User: The target is an HTH marR-type domain-containing protein from Bacillales.

Target sequence: MRRAAASENLNPTEFSILEVLFLNGKQTIHQVGESILVSSGSMTYTIDKLENRGLIYRSACPDDRRAIHLDLTELGKKQMEKIMPKHQALTSYVLGSLKNDEAERLVEMLNRVKNRAEN

Starting nanobody, numbered sequentially along the chain: EVQLVESGGGLVQPGRSLTLSCAASGFTFSDANMTWYRQAPGKQRELVAFIGRVRTFYADSVKGRFTISRDNAKNSIYLQMNSLRPEDTALYYCAAVQRGLLLAFLNIHYWGQGTQVTVSS

Predicted starting complex, target first:
Amino acid sequence: MRRAAASENLNPTEFSILEVLFLNGKQTIHQVGESILVSSGSMTYTIDKLENRGLIYRSACPDDRRAIHLDLTELGKKQMEKIMPKHQALTSYVLGSLKNDEAERLVEMLNRVKNRAEN
Amino acid sequence: EVQLVESGGGLVQPGRSLTLSCAASGFTFSDANMTWYRQAPGKQRELVAFIGRVRTFYADSVKGRFTISRDNAKNSIYLQMNSLRPEDTALYYCAAVQRGLLLAFLNIHYWGQGTQVTVSS
Repeated sequence: MRRAAASENLNPTEFSILEVLFLNGKQTIHQVGESILVSSGSMTYTIDKLENRGLIYRSACPDDRRAIHLDLTELGKKQMEKIMPKHQALTSYVLGSLKNDEAERLVEMLNRVKNRAEN
Repeated sequence: EVQLVESGGGLVQPGRSLTLSCAASGFTFSDANMTWYRQAPGKQRELVAFIGRVRTFYADSVKGRFTISRDNAKNSIYLQMNSLRPEDTALYYCAAVQRGLLLAFLNIHYWGQGTQVTVSS
């Protein structure tokens, strides 16, 4: 409960995990890791930190015993409800001035960089 | 090609209601993160309401008065605006939001043209 203020001290990886869960709901650790392009080692460390802060929790996946679900706690949801309107407004200012065709081109260029990094 | 077309704006009296619509094409709509933004003259664009696959959220200034909804069969989102006030006057934009692939904290936006809402006596 007293960790509500601590959510404001989030590094980029911590925020990205919370953001993915807030936007997309409960997912496996693997699904989250693919969404934010972070190594499995960095994922485990960051997940432990967020869980210890009471912002997320792990649960077993009923359909796959080797998979672990992540989801936001009620504290985590409440924190993200405060953060997300401001974050979305900021990203709409920084990247959202692009025309739609420019945004499509940016996504294409980022995908090419990602593919090179994975080969 | 991503296309977003807003409609339903107009001139309304304070206290009245209005429904905005946004028709989307060029992407898989059912899992998309969709947002209404607004921009009043001389002000920065601000988030009004967000709807994703699992979650909605609102700006504090519109909570309890505005409701976002989606109809995946029609590839559309809606904004029900109740108890309208003069400060709700703005150009309202529909946006599709894609999480940045390599920029974990940046989200890419695709925009509609906007629909004007004017709340005036």

Expert: All structures and changes in binding described here are predictions, not measurements.

User: The first mutant is V54->W + R99->M. Binder V54 rests on target N24 and G25, while R99 forms a salt bridge to target E19 and hydrogen bonds to S16 and the S35 backbone. Is it predicted to bind worse than the start, our reference?

Expert: No, they're comparable, so the reference stays. W54 keeps the same neighbours and bonds to the target's N24 backbone, and M99 lies against target L23. Either the arginine's polar contacts are dispensable or the new contacts offset their loss.

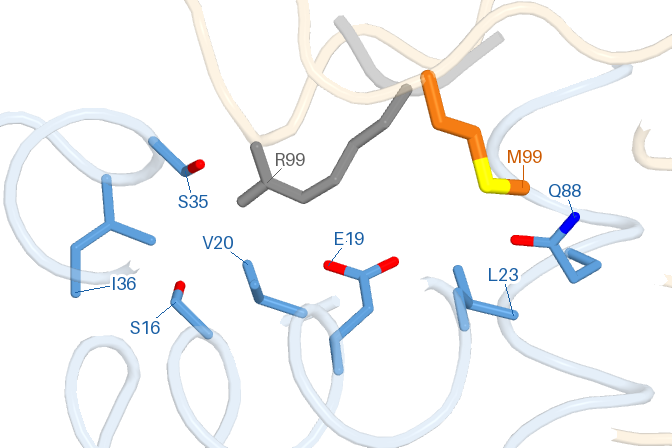
R99->M near target S16, E19 and L23, with the old side chain gray, the new one orange and target residues blue. Each close-up shows one of several predicted models, with close polar atoms joined by dashes; some don't hold up in repeat predictions, and the text doesn't count them.

User: What's the predicted outcome of R99->H + I108->V? Alongside that same arginine, this changes a CDR3 isoleucine lying on target A103, L106 and V107.

Expert: A large reduction. The mutant cannot be placed reliably on the target, so contacts offer no explanation.

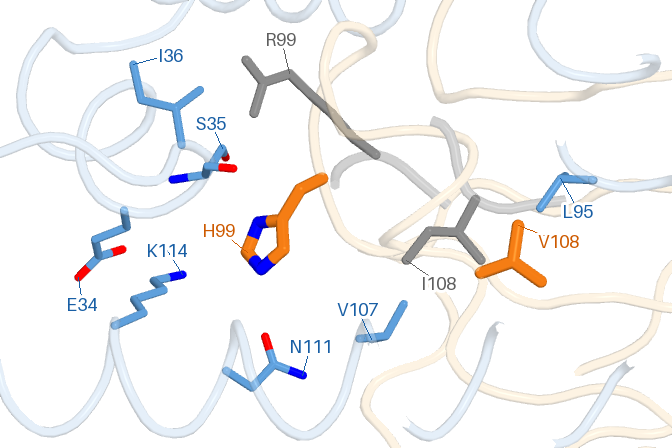
R99->H + I108->V with target S35, I36, L95 and V107.

User: Binder Y58 has no stable contact, and L102 sits on target L110 and V113. Should Y58->W + L102->F count as a predicted gain?

Expert: Yes, it gains binding and becomes the reference. W58 grazes target P85, while F102 meets target L37, V113 and K114. The larger ring may bridge the target's loop and helix better, though either edit could contribute.

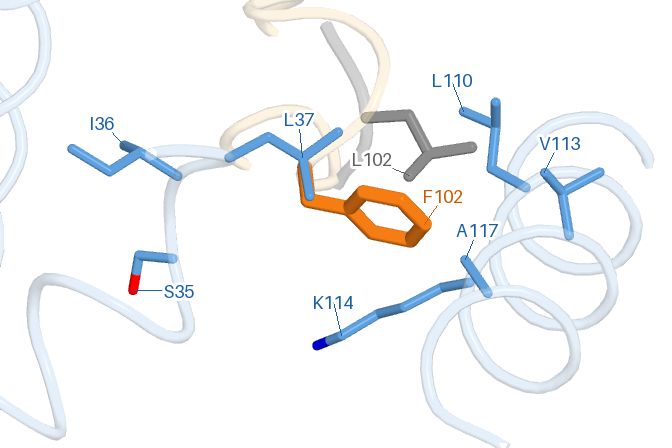
L102->F among target L37, L110, V113 and K114.

User: Binder N33 just brushes target L23, as V97 does target Q88. Is N33->D + V97->R expected to bind worse than the reference?

Expert: No, better, and both edits carry forward. D33 has no lasting contact, and R97 only skims target L23 and Q88. Binder T35 and Y37 now hydrogen-bond to the Q88 side chain, so the benefit may be indirect. It comes despite binder R99 losing its salt bridge.

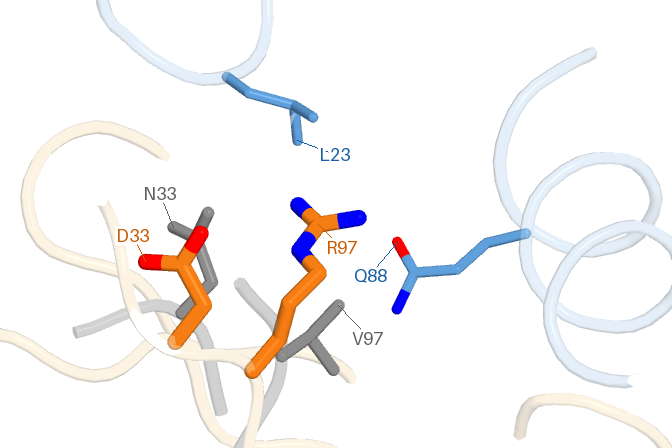
N33->D + V97->R beside target L23 and Q88.

User: What happens to predicted binding with W58->Y + F102->I? In this reference, W58 grazes target P85 and F102 leans on target L37.

Expert: It falls sharply. Y58 makes no consistent contact, and I102 hardly reaches target S35 and I36. This suggests that at least one of the two larger aromatics matters.

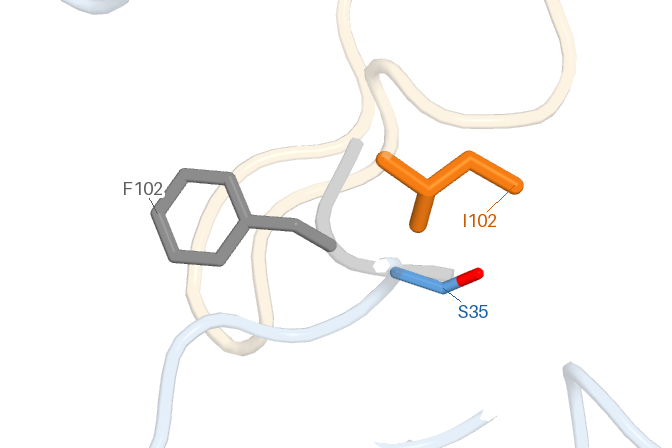
F102->I near target S35, with the old binder laid onto the new pose.

User: Binder T35 hydrogen-bonds to target Q88, and F50 in CDR2 covers target L23 and Q88. Is T35->L + F50->Q a computed gain?

Expert: No, it loses a great deal of binding, and the pose moves. Q50 still meets target L23 and bonds to Q88, but binder positions 35 and 37 both lose their bonds to Q88. Swapping polar and nonpolar groups around this glutamine probably spoils the fit.

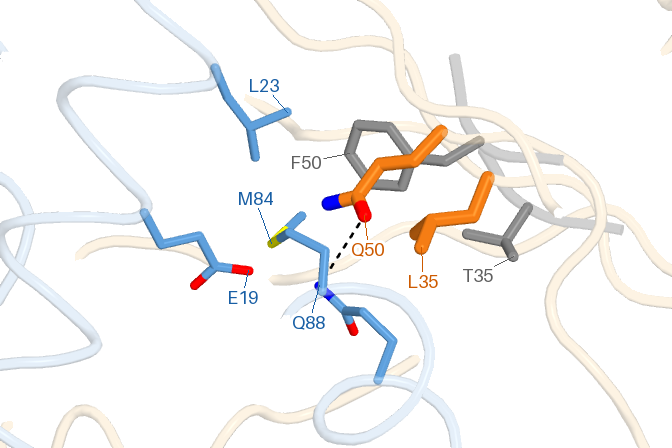
T35->L + F50->Q around target L23 and Q88.

User: Is F50->R + R97->F predicted to bind worse? Both old residues touch target L23 and Q88, R97 only lightly.

Expert: Yes, far worse. No trustworthy pose emerges, so a penalty for putting charge against target L23 is only a guess.

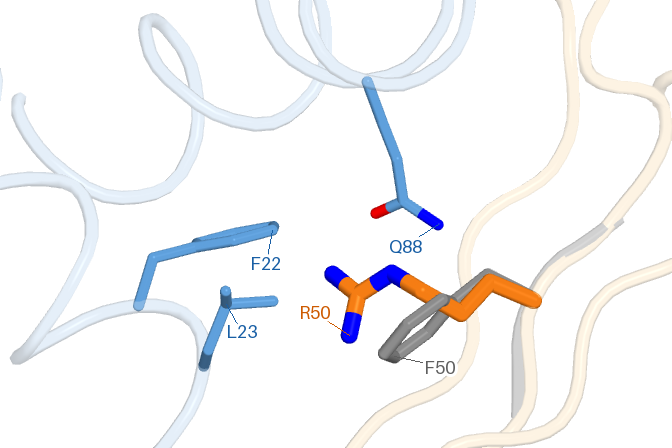
F50->R near target F22, L23 and Q88, with the mutant laid onto the reference pose.

User: Binder R53 skims target N24, and I108 nestles among target L95, A103, L106 and V107. What's the modelled outcome of R53->L + I108->W?

Expert: A reduction. L53 finds no steady partner, and W108 keeps only target A103 and V107. Tryptophan may be too bulky to settle into this hydrophobic patch.

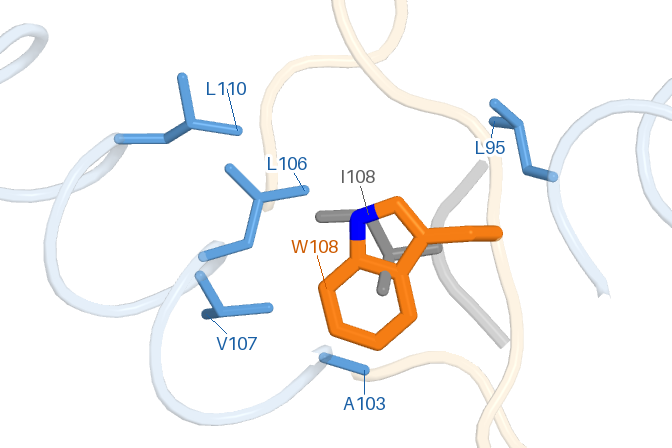
I108->W against target L95, A103, L106 and V107.

User: L101->R + I108->A changes that isoleucine again, plus a leucine that brushes target S35. Should I expect a gain?

Expert: No, a large loss is predicted. R101 holds no contact, and A108 scarcely reaches target A103 and V107. Alanine probably leaves the patch underfilled, although the added charge could also cost something.

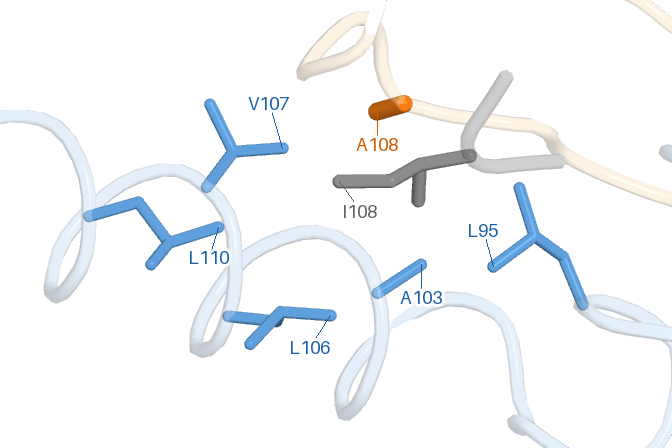
I108->A facing target L95, A103, L106 and V107.

User: Binder F102 and F105 rest on target L37 and I36, respectively. Is F102->Q + F105->M modelled as a worse binder?

Expert: Yes, worse. Q102 lies against target K114, and M105 only grazes target S35. Losing aromatic contact with two hydrophobic side chains is a plausible cause.

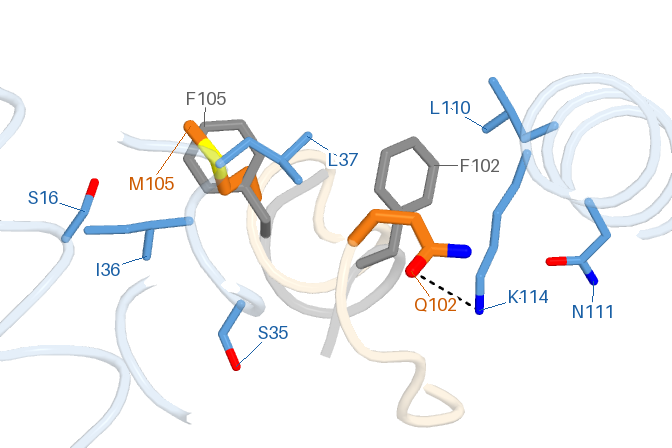
F102->Q + F105->M near target S35, I36, L37 and K114.

User: What's the predicted result of F57->L + L103->N? F57 spans target F22, M84 and P85, and L103 touches target V107.

Expert: No meaningful shift, so the reference stands. L57 contacts target F22 and E81, and N103 still meets target V107. Both positions seem to have some latitude.

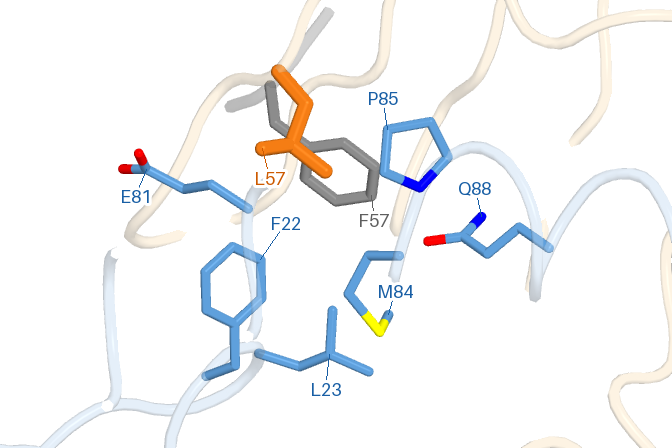
F57->L beside target F22, E81, M84 and P85.

User: Does L103->Y + I108->L count as a predicted gain? Both old residues touch target V107, and I108 also meets target L95, A103 and L106.

Expert: No, it is neutral and is not kept. Y103 has no stable contact, but L108 retains target L95, A103 and L106. Leucine probably preserves the size and greasiness that suit this patch.

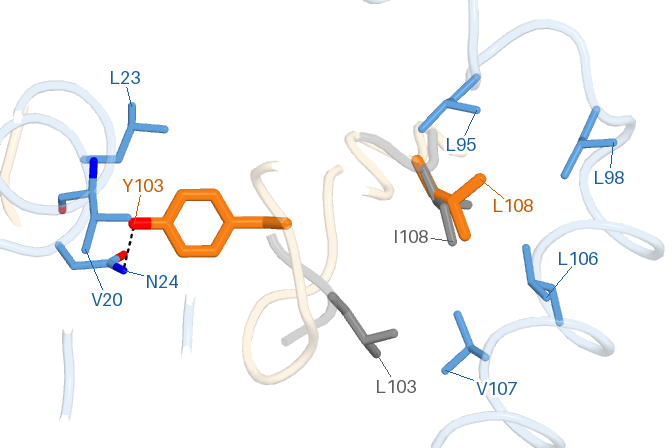
L103->Y + I108->L with target L95, L106 and V107.

User: Binder W58 lightly touches target P85, and R99 now only brushes target N24. Is W58->Y + R99->H predicted to be worse?

Expert: Yes, worse. Y58 still grazes target P85 and H99 bonds to target N24, but hydrogen bonds from binder Y37 to target Q88 and from binder R55 to the target's L21 backbone disappear. Those losses may outweigh the new bond.

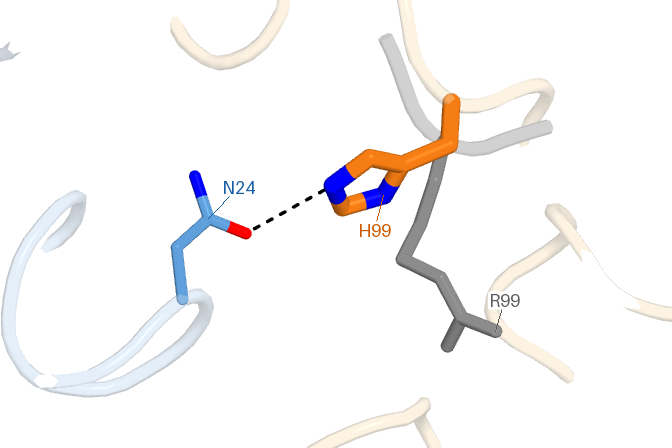
R99->H next to target N24.

User: What's the computed outcome of F50->T + R53->N? F50 covers target L23 and Q88, and R53 skims target N24.

Expert: Reduced binding. T50 keeps only target L23, and N53 hydrogen-bonds to target L23 and N24 in a shifted pose. Binder T35 and Y37 lose their bonds to target Q88, hinting that the phenyl ring helps hold them in position.

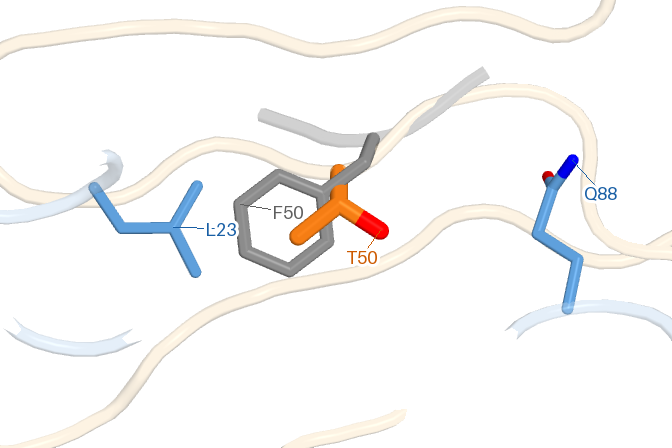
F50->T by target L23 and Q88.

User: Binder T35 bonds to target Q88, and H109 rests on target S92. Is T35->L + H109->Y expected to gain binding?

Expert: No, it loses heavily. Yet L35 touches target Q88, and Y109 bonds to it while lying along target T91, S92, L95 and G96. These added contacts don't explain the result, though lost hydrogen bonds from binder T35, R45 and R55 may contribute.

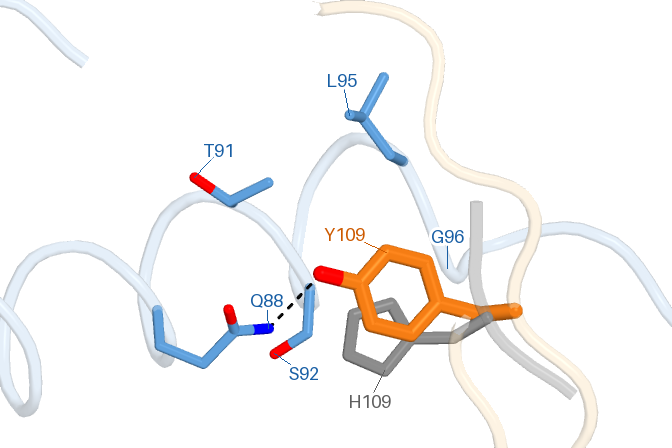
H109->Y along target Q88, T91, S92, L95 and G96.

User: Binder N107 hydrogen-bonds to target T91, next to where H109 meets target S92. Is N107->S + H109->D predicted to bind worse?

Expert: No, better, and it becomes the reference. S107 only brushes target L95, but D109 sits against target L95 and G96, with a backbone-to-backbone hydrogen bond to L95. Binder R97 now bonds to target T91 and leans on L95. The smaller side chains may let CDR3 settle closer to this helix.

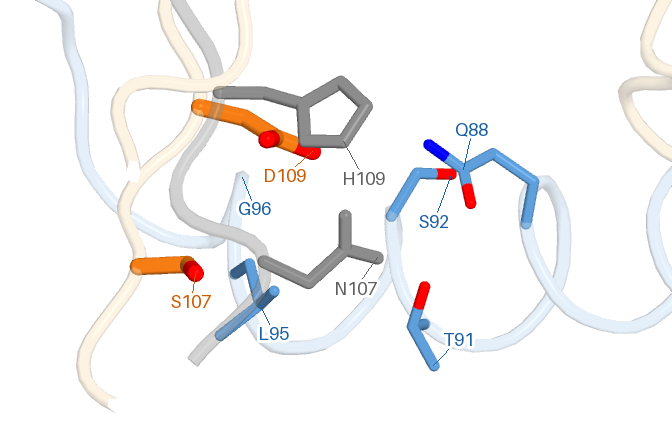
N107->S + H109->D near target T91, S92, L95 and G96.

User: What's the predicted effect of F102->I + D109->H? F102 now covers target L110, V113 and K114, and D109 has that backbone bond to target L95.

Expert: A large reduction. I102 keeps only target L110, H109 returns to target S92, and binder R97 lets go of target T91 and L95. Both sites probably suffer.

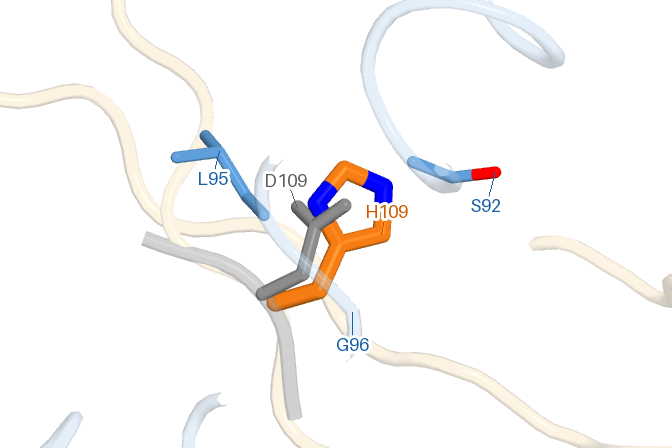
D109->H beside target S92, L95 and G96.

User: Starting from those same contacts, should F102->L + D109->H be considered a modelled gain?

Expert: No, it also loses much binding. L102 has no steady partner, and H109 touches target G96 without the backbone bond. Binder R97 loses the same contacts again, which may trace to the shared histidine, although neither mutant isolates it.

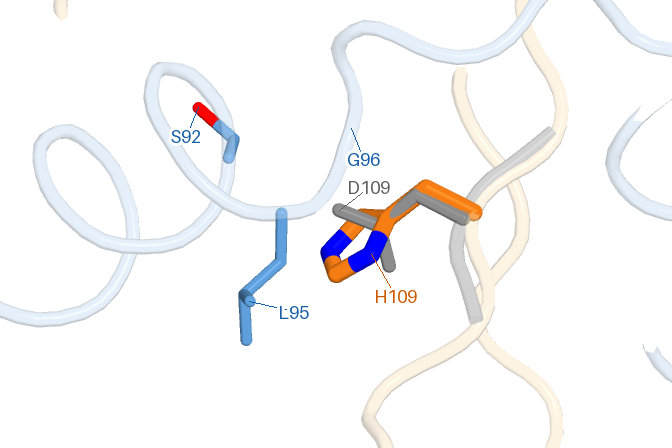
D109->H with target S92, L95 and G96.

User: Binder F50 lies on target L23 and Q88, and D109 on target L95 and G96. Is F50->L + D109->F predicted to bind worse?

Expert: Yes, far worse. L50 keeps both partners, but F109 moves to target S92 without the backbone bond. The pose changes, and binder R45 loses its bonds to target S92 and Y93. A ring at binder position 109 may prevent a close approach.

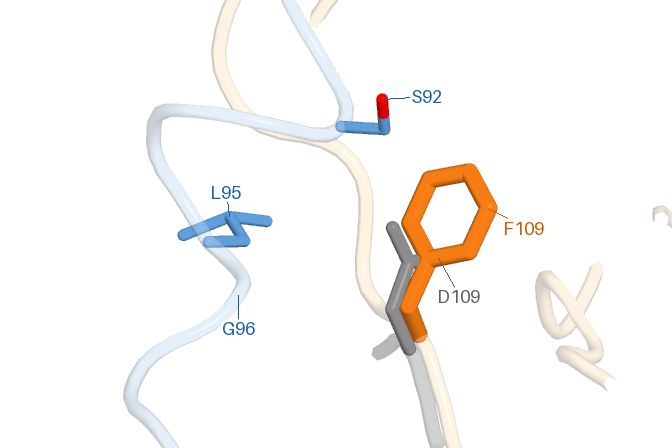
D109->F near target S92, L95 and G96.

User: Which design is best overall, and what does this target want?

Expert: The best carries N33->D + Y58->W + V97->R + L102->F + N107->S + H109->D. It is predicted to bind far better than the start, with a confidently modelled interface.

Its sequence: EVQLVESGGGLVQPGRSLTLSCAASGFTFSDADMTWYRQAPGKQRELVAFIGRVRTFWADSVKGRFTISRDNAKNSIYLQMNSLRPEDTALYYCAARQRGLFLAFLSIDYWGQGTQVTVSS

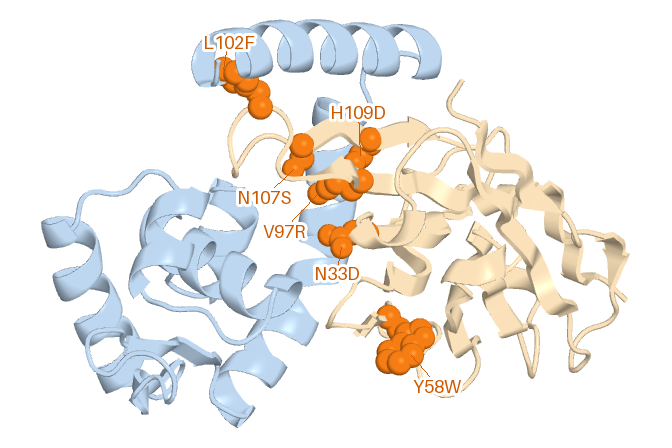
The whole final complex, with the target pale blue, the binder pale orange and side chains that differ from the start as orange spheres.

Because the edits come in pairs, preferences at single positions are inferences. In the binder's CDR3, the predictions favor phenylalanine at 102 against target L110, V113 and K114, and isoleucine or leucine at 108 near target A103. They also favor compact, polar S107 and D109, with a backbone bond to target L95 and binder R97 reaching target T91.

Around target L23 and Q88, they favor keeping binder F50, T35 and Y37, while framework R45 and W111 hold the target helix from S92 to G96. Binder W58 is worth retaining despite its slight contact, and positions 54, 57 and 103 appear more tolerant.

The predictions disfavor replacing the binder's phenylalanines at 50 and 102, shrinking or greatly enlarging 108, and placing leucine at 35 or a ring at 109. New contacts tend not to help when they come with a shifted pose and lost framework hydrogen bonds.